# Designing a minibinder for a Runella DUF669 domain-containing protein

Target sequence: MKNTIKEINREVTIRDEFGIYQKGNLSGKVYSNDKVTINLKVMDKSFFSLERSNFFDCLIDIRNSLAALNWIILCNGARKDVYPSGMGRQMNKGLMAYQLTFGQAVAASDLVDIFQECPEENIASPELQKVYFEEWFESF

Starting binder sequence: NKQENQIMAKLSMYAYDFLWEARELVKEELGSEGVDEFAEELKEEIEEFLRKARELVRELIAKQ

Predicted complex (target, then binder):
Amino acid sequence: MKNTIKEINREVTIRDEFGIYQKGNLSGKVYSNDKVTINLKVMDKSFFSLERSNFFDCLIDIRNSLAALNWIILCNGARKDVYPSGMGRQMNKGLMAYQLTFGQAVAASDLVDIFQECPEENIASPELQKVYFEEWFESF
Amino acid sequence: NKQENQIMAKLSMYAYDFLWEARELVKEELGSEGVDEFAEELKEEIEEFLRKARELVRELIAKQ
Repeated sequence: MKNTIKEINREVTIRDEFGIYQKGNLSGKVYSNDKVTINLKVMDKSFFSLERSNFFDCLIDIRNSLAALNWIILCNGARKDVYPSGMGRQMNKGLMAYQLTFGQAVAASDLVDIFQECPEENIASPELQKVYFEEWFESF
Repeated sequence: NKQENQIMAKLSMYAYDFLWEARELVKEELGSEGVDEFAEELKEEIEEFLRKARELVRELIAKQ
């Protein structure tokens, strides 16, 4: 049996299918078996991730469910230019990720909270985030 | 050197992940007062570590 050993709570912004901004409540849990989950409540709907090793991948589960409704979550973890390191997925459960600039190695100031709000023009798909990261790495 | 820079880019990400976790651990155990100064001092040590690591990586590449 696993127990919840840590909880996080965040207010997030969702843009609905009509372009109207809704506030959502995101709840994350860390379990004793080192797995994590997210649930998101917005309006009268609830969204649940699978159990994952890190919150960034849980957020992808949520984003995929939202995309089925033509909704997007406006947070740094969904920015085109944001991606966690492999070690960060493990050490901080992917709660912090790097905002990446082509040709530049990261610095401490590039590490951002994946649930902090970001402008909607910065949002991209999980696939585009991965491509951006790969291209960033090749830009050195 | 591209190879050196790519190795150091990965090491930098790992080092700054560690800095963040160290800051959060100290904050959780001892509270927020003084944590920013702790983190700034630790960041300086990490940056010196990365500089030395780059030198060692450069030497290894030169032996290739």

All structures and binding effects described here are computed predictions; none comes from a laboratory measurement.

## The middle of the binder's first helix

What happens when K10V, Y16R and L19K are made together?

Prediction: The candidate underperforms badly in silico. Originally, binder Lys10 rests on target Phe137, Tyr16 lies against target Tyr98, Val106, Ala107 and Ala108, and Leu19 only grazes that patch. The candidate cannot be placed reliably, so its contacts are unknown. Charged arginine may suit the largely nonpolar patch poorly.

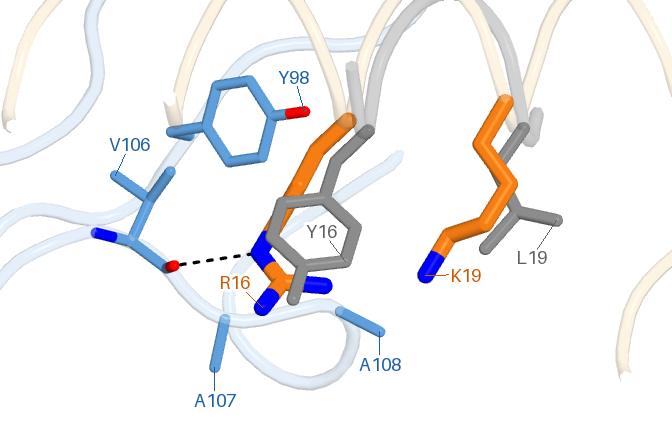
Y16R and L19K, with old side chains in gray, new ones in orange, and target Tyr98, Val106, Ala107 and Ala108 in blue. In every panel, a dashed line is a polar contact in that particular model; the text goes by what most predictions agree on, which may be fewer bonds.

What does M13V do?

Prediction: The binder is predicted to bind much more weakly. Its Met13 nestles among target Ser85, Tyr98, Val106, Phe133 and Trp136. Valine keeps the backbone hydrogen bond to Tyr98, but its short, branched side chain reaches only Val106, probably leaving the pocket underfilled.

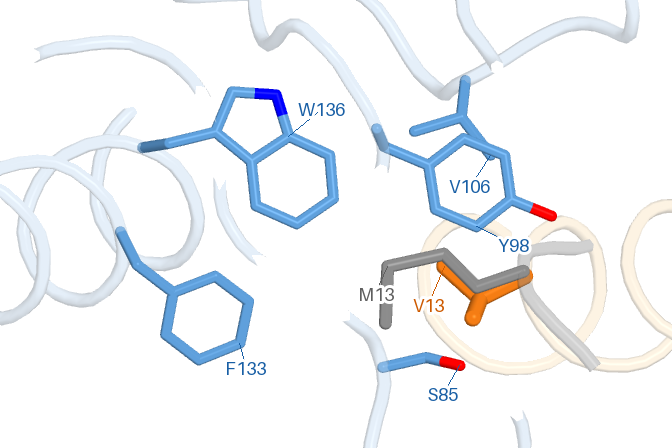
M13V among target Ser85, Tyr98, Val106, Phe133 and Trp136.

How does W20M fare?

Prediction: The modelled interface deteriorates. Methionine touches target Met96 and Leu111 just as tryptophan does, though binder Glu21 stops leaning on target Asn92. A flat ring may cover this surface better than a flexible chain.

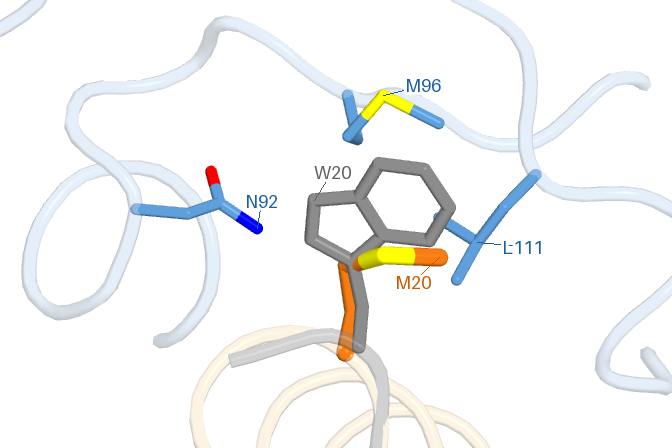
W20M beside target Asn92, Met96 and Leu111.

What about M13N, Y14I and E21N?

Prediction: Predicted affinity falls sharply. The substitutions replace the pocket-filling Met13, the tyrosine against target Met87, and the glutamate against target Met91 and Asn92. No dependable binding arrangement emerges. Polar asparagine in a greasy pocket is a plausible cause, but any of the three could contribute.

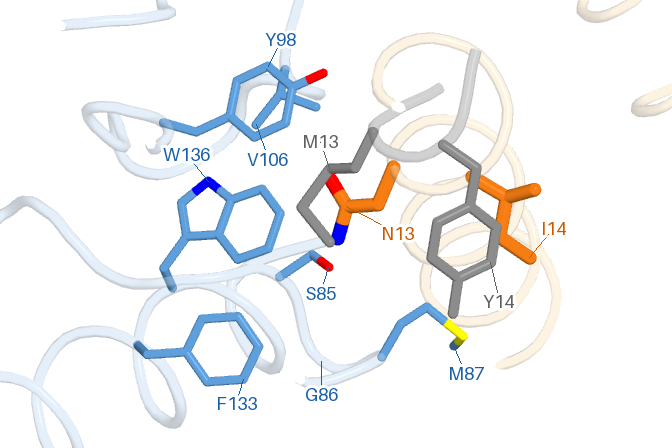
M13N and Y14I near target Ser85, Met87, Tyr98, Phe133 and Trp136.

## The target's stretch from Ser85 to Asn92

What is the effect of E21A?

Prediction: The substitution is predicted to be helpful, and this candidate replaces the starting design as the running best. Alanine still touches target Met91 but gives up glutamate's contacts with target Asn92, including a hydrogen bond. Its neighbors step in: the backbone of binder Asp17 bonds to Asn92, and binder Trp20 settles against it. Asp17 also meets target Met87. Losing the glutamate may let the helix seat better.

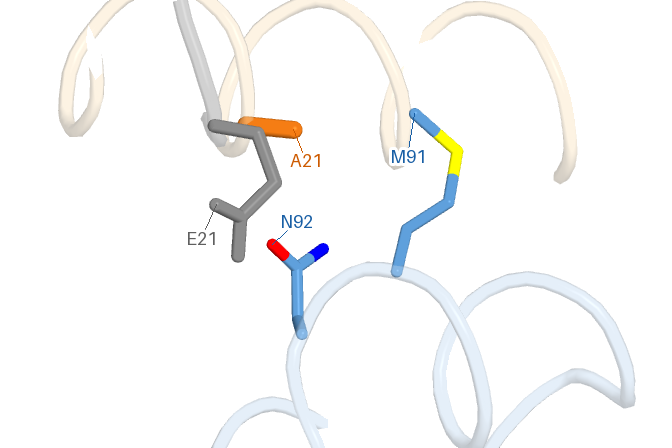
E21A next to target Met91 and Asn92.

With Ala21 in place, how does D17V compare?

Prediction: It underperforms in silico. The side chain of binder Asp17 hydrogen-bonds to target Ser85, Tyr98 and the backbone of Gly88. Valine touches target Met87 and Gly88 and retains a backbone bond to Tyr98, but its side chain cannot form hydrogen bonds, which likely explains the loss.

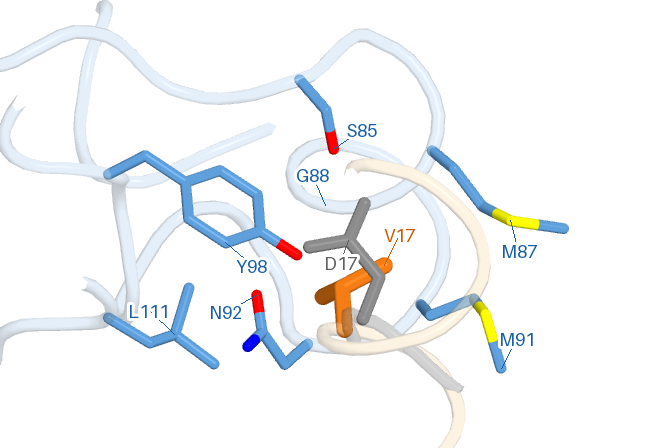
D17V amid target Ser85, Met87, Gly88, Asn92 and Tyr98.

## Toward the target's C-terminal end

What follows from combining K2E, A9R and D17S?

Prediction: The combination is predicted to be very harmful. Binder Lys2 forms a salt bridge with target Glu138, whereas Glu2 brings like charges together. Arg9 keeps alanine's contacts with target Trp136 and Phe140 and bonds to the Phe137 backbone, while binder Gln6 shifts its bond from there to Glu138. Ser17 still bonds to target Ser85 and Tyr98, but not Gly88 or Asn92. Repulsion and a thinner polar network could both matter.

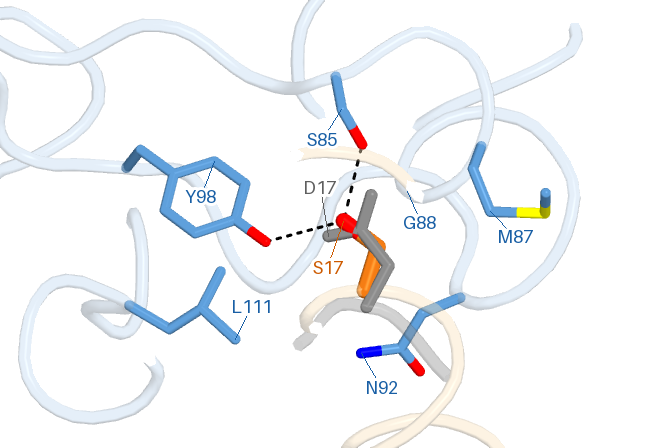
D17S with target Ser85, Met87, Gly88, Asn92 and Tyr98.

How do K2Y and Q6M perform?

Prediction: Weaker binding is predicted. Tyr2 touches target Glu138 but lacks lysine's salt bridge and its contact with target Phe140. Met6 merely brushes target Phe137, whose backbone glutamine hydrogen-bonds. This end of the helix seems to benefit from polar partners.

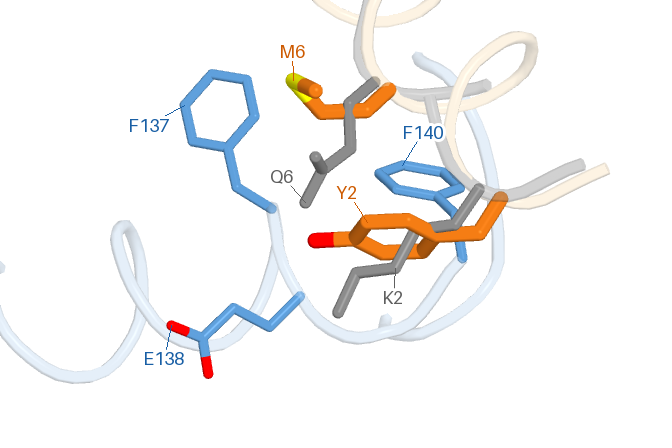
K2Y and Q6M facing target Phe137, Glu138 and Phe140.

## The surface under binder positions 16 and 20

What do Y16F and W20Y do together?

Prediction: The modelled interface improves, making this the running best. Phe16 keeps the contacts with target Tyr98 and Val106 through Ala108, and Tyr20 keeps those with target Asn92, Met96 and Leu111. Binder Gln6 now touches target Phe140, but the contacts offer no clear explanation for the gain.

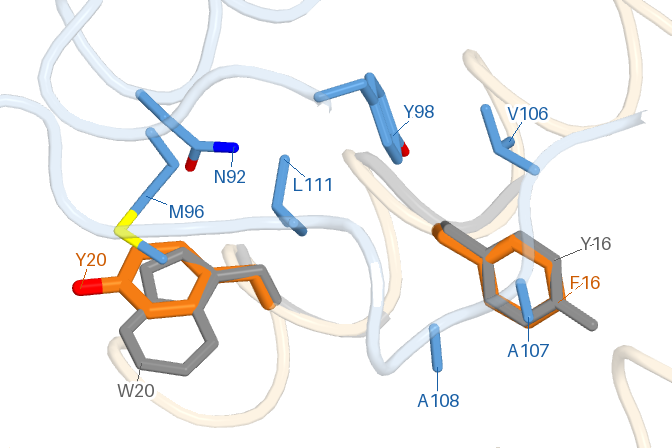
Y16F and W20Y over target Asn92, Met96, Tyr98, Val106 and Leu111.

What comes of F16Y paired with S32D?

Prediction: Predicted affinity holds about level, and the running best stays. Either ring at binder position 16 covers the same patch, while position 32 sits in a loop with no lasting target contact before or after. The tyrosine hydroxyl appears to matter little.

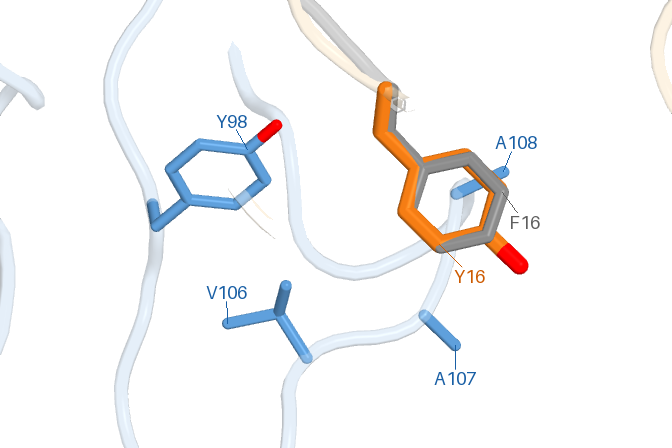
F16Y against target Tyr98, Val106, Ala107 and Ala108.

And F16Y alongside K10I and S12T?

Prediction: This candidate outperforms in silico and becomes the running best. Ile10 takes over lysine's contact with target Phe137. Thr12 rests on target Val106, which serine only skims, and binder Tyr14 gains contact with target Ser85. Since position 16 keeps its partners, better nonpolar packing at 10 or 12 is a reasonable guess, though neither is tested alone.

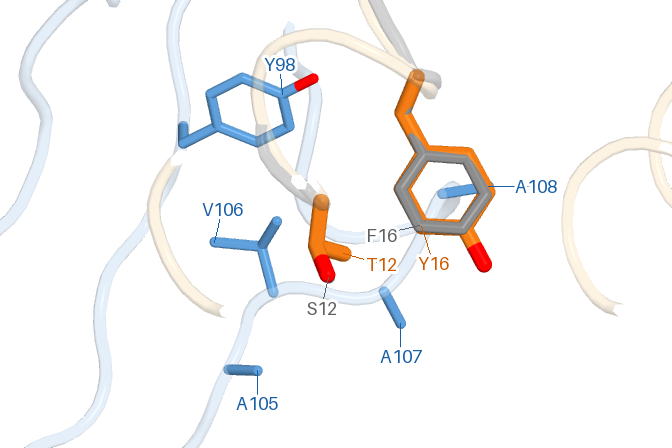
F16Y and S12T near target Tyr98 and Ala105 through Ala108.

## The edges of the interface

Does A21R make a difference?

Prediction: It is predicted to be harmless, with no gain to carry forward. Arginine touches target Met91 just as alanine does. With such a long side chain tolerated, the earlier benefit of E21A probably reflects removing glutamate more than making room.

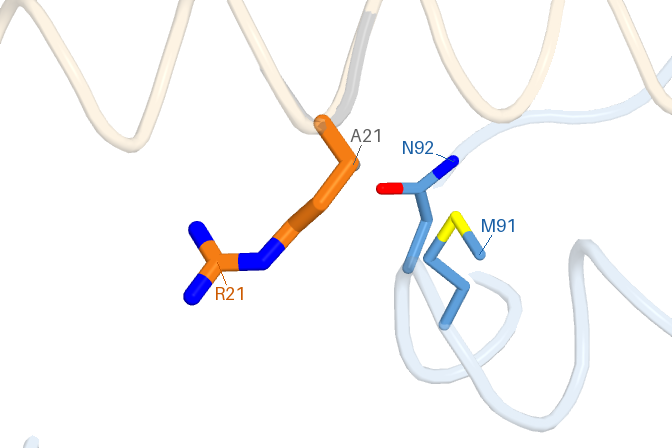
A21R beside target Met91 and Asn92.

Where do K2H, I10N and Y14L lead?

Prediction: The modelled interface deteriorates severely. His2 bonds to the backbone of target Phe140 but loses the salt bridge to Glu138. Asn10 still meets target Phe137, and Leu14 keeps target Met87 while losing Ser85. Elsewhere, binder Ala9 parts from target Trp136, and Met13 from target Val106 and Phe133, suggesting that the trio loosens the helix's fit.

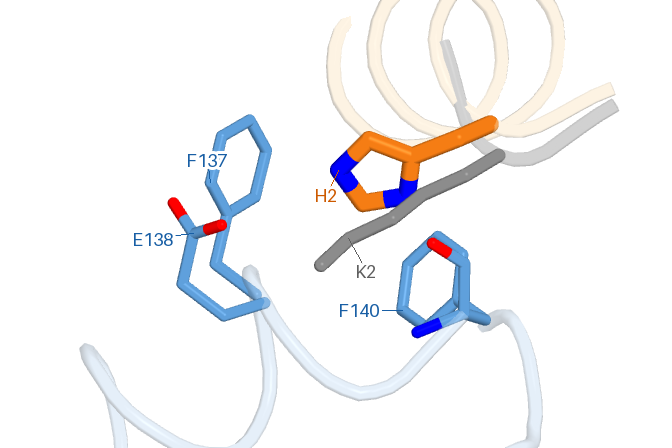
K2H with target Phe137, Glu138 and Phe140.

What does Y20F change?

Prediction: Computed binding is about the same, so Tyr20 stays. Both rings lie against target Asn92, Met96 and Leu111, implying that the ring matters more than its hydroxyl.

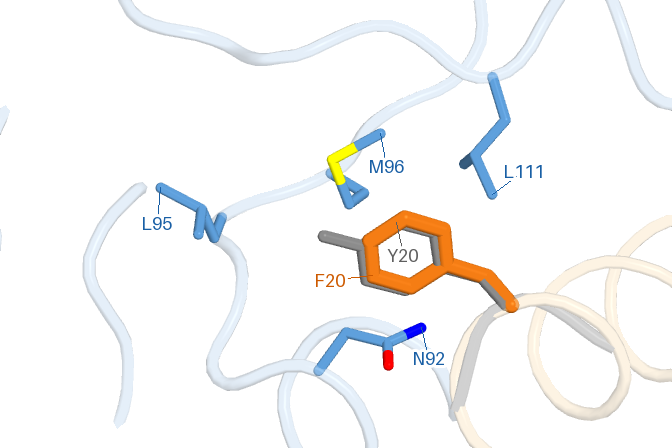
Y20F near target Asn92, Leu95, Met96 and Leu111.

## Around target Tyr98

How does a candidate with Y16E and F18L do?

Prediction: It is predicted to bind far more weakly. Glu16 bonds to the backbone of target Ala108 but loses Val106. Binder Asp17 sheds its packing against target Gly88 and its bond to Asn92, and Lys43, on the binder's second helix, leaves Ala108. Position 18 hardly reaches target Met91 with either side chain, so a charge on the nonpolar patch is the likelier cause.

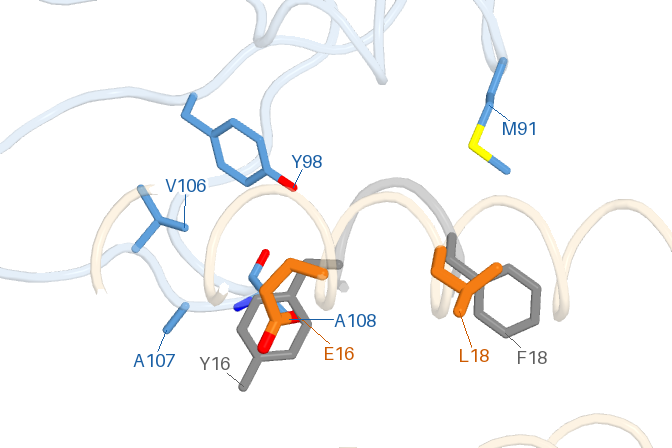
Y16E and F18L with target Met91, Tyr98 and Val106 through Ala108.

What is the result of M13L?

Prediction: The candidate roughly ties in silico, and Met13 is retained. Leucine reaches the same target residues, Ser85, Tyr98, Val106, Phe133 and Trp136, and preserves the backbone bond to Tyr98. One carbon longer than valine, it apparently has the reach to fill the pocket.

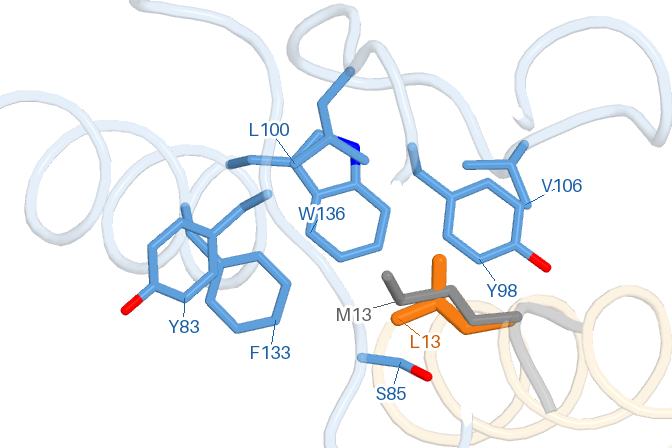
M13L among target Ser85, Tyr98, Val106, Phe133 and Trp136.

## The whole interface

The overall best design carries K10I, S12T, W20Y and E21A, with position 16 back at tyrosine. It is predicted to bind far more tightly than the start, and its interface is modelled with confidence.

Final binder sequence: NKQENQIMAILTMYAYDFLYAARELVKEELGSEGVDEFAEELKEEIEEFLRKARELVRELIAKQ

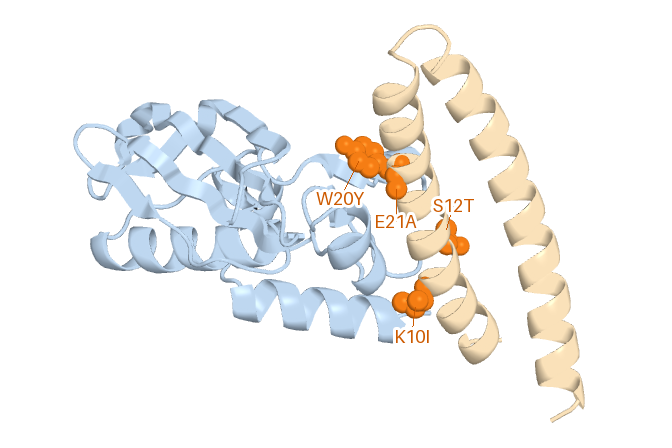
The final complex, with the target pale blue, the binder pale orange, and side chains that differ from the start as orange spheres.

The predictions favor a helix anchored by binder positions 13, 16, 17 and 20. Position 13 needs a hydrophobic side chain that reaches target Phe133 and Trp136, such as methionine or leucine. Positions 16 and 20 do best with tyrosine or phenylalanine. At 17, aspartate supplies hydrogen bonds to target Ser85, Gly88 and Tyr98.

Around that core, the favored design keeps Lys2 opposite target Glu138, Gln6 bonded to the target backbone, and Ala9 and Tyr14 in place. Ile10 and Thr12 are supported as a pair, and position 21 accepts alanine or arginine.

The predictions argue against valine at 13 or 17, methionine at 20 and glutamate at 21. Less certainly, because those substitutions come in groups, they also discourage putting a charge at 16 or giving up the positive charge at 2.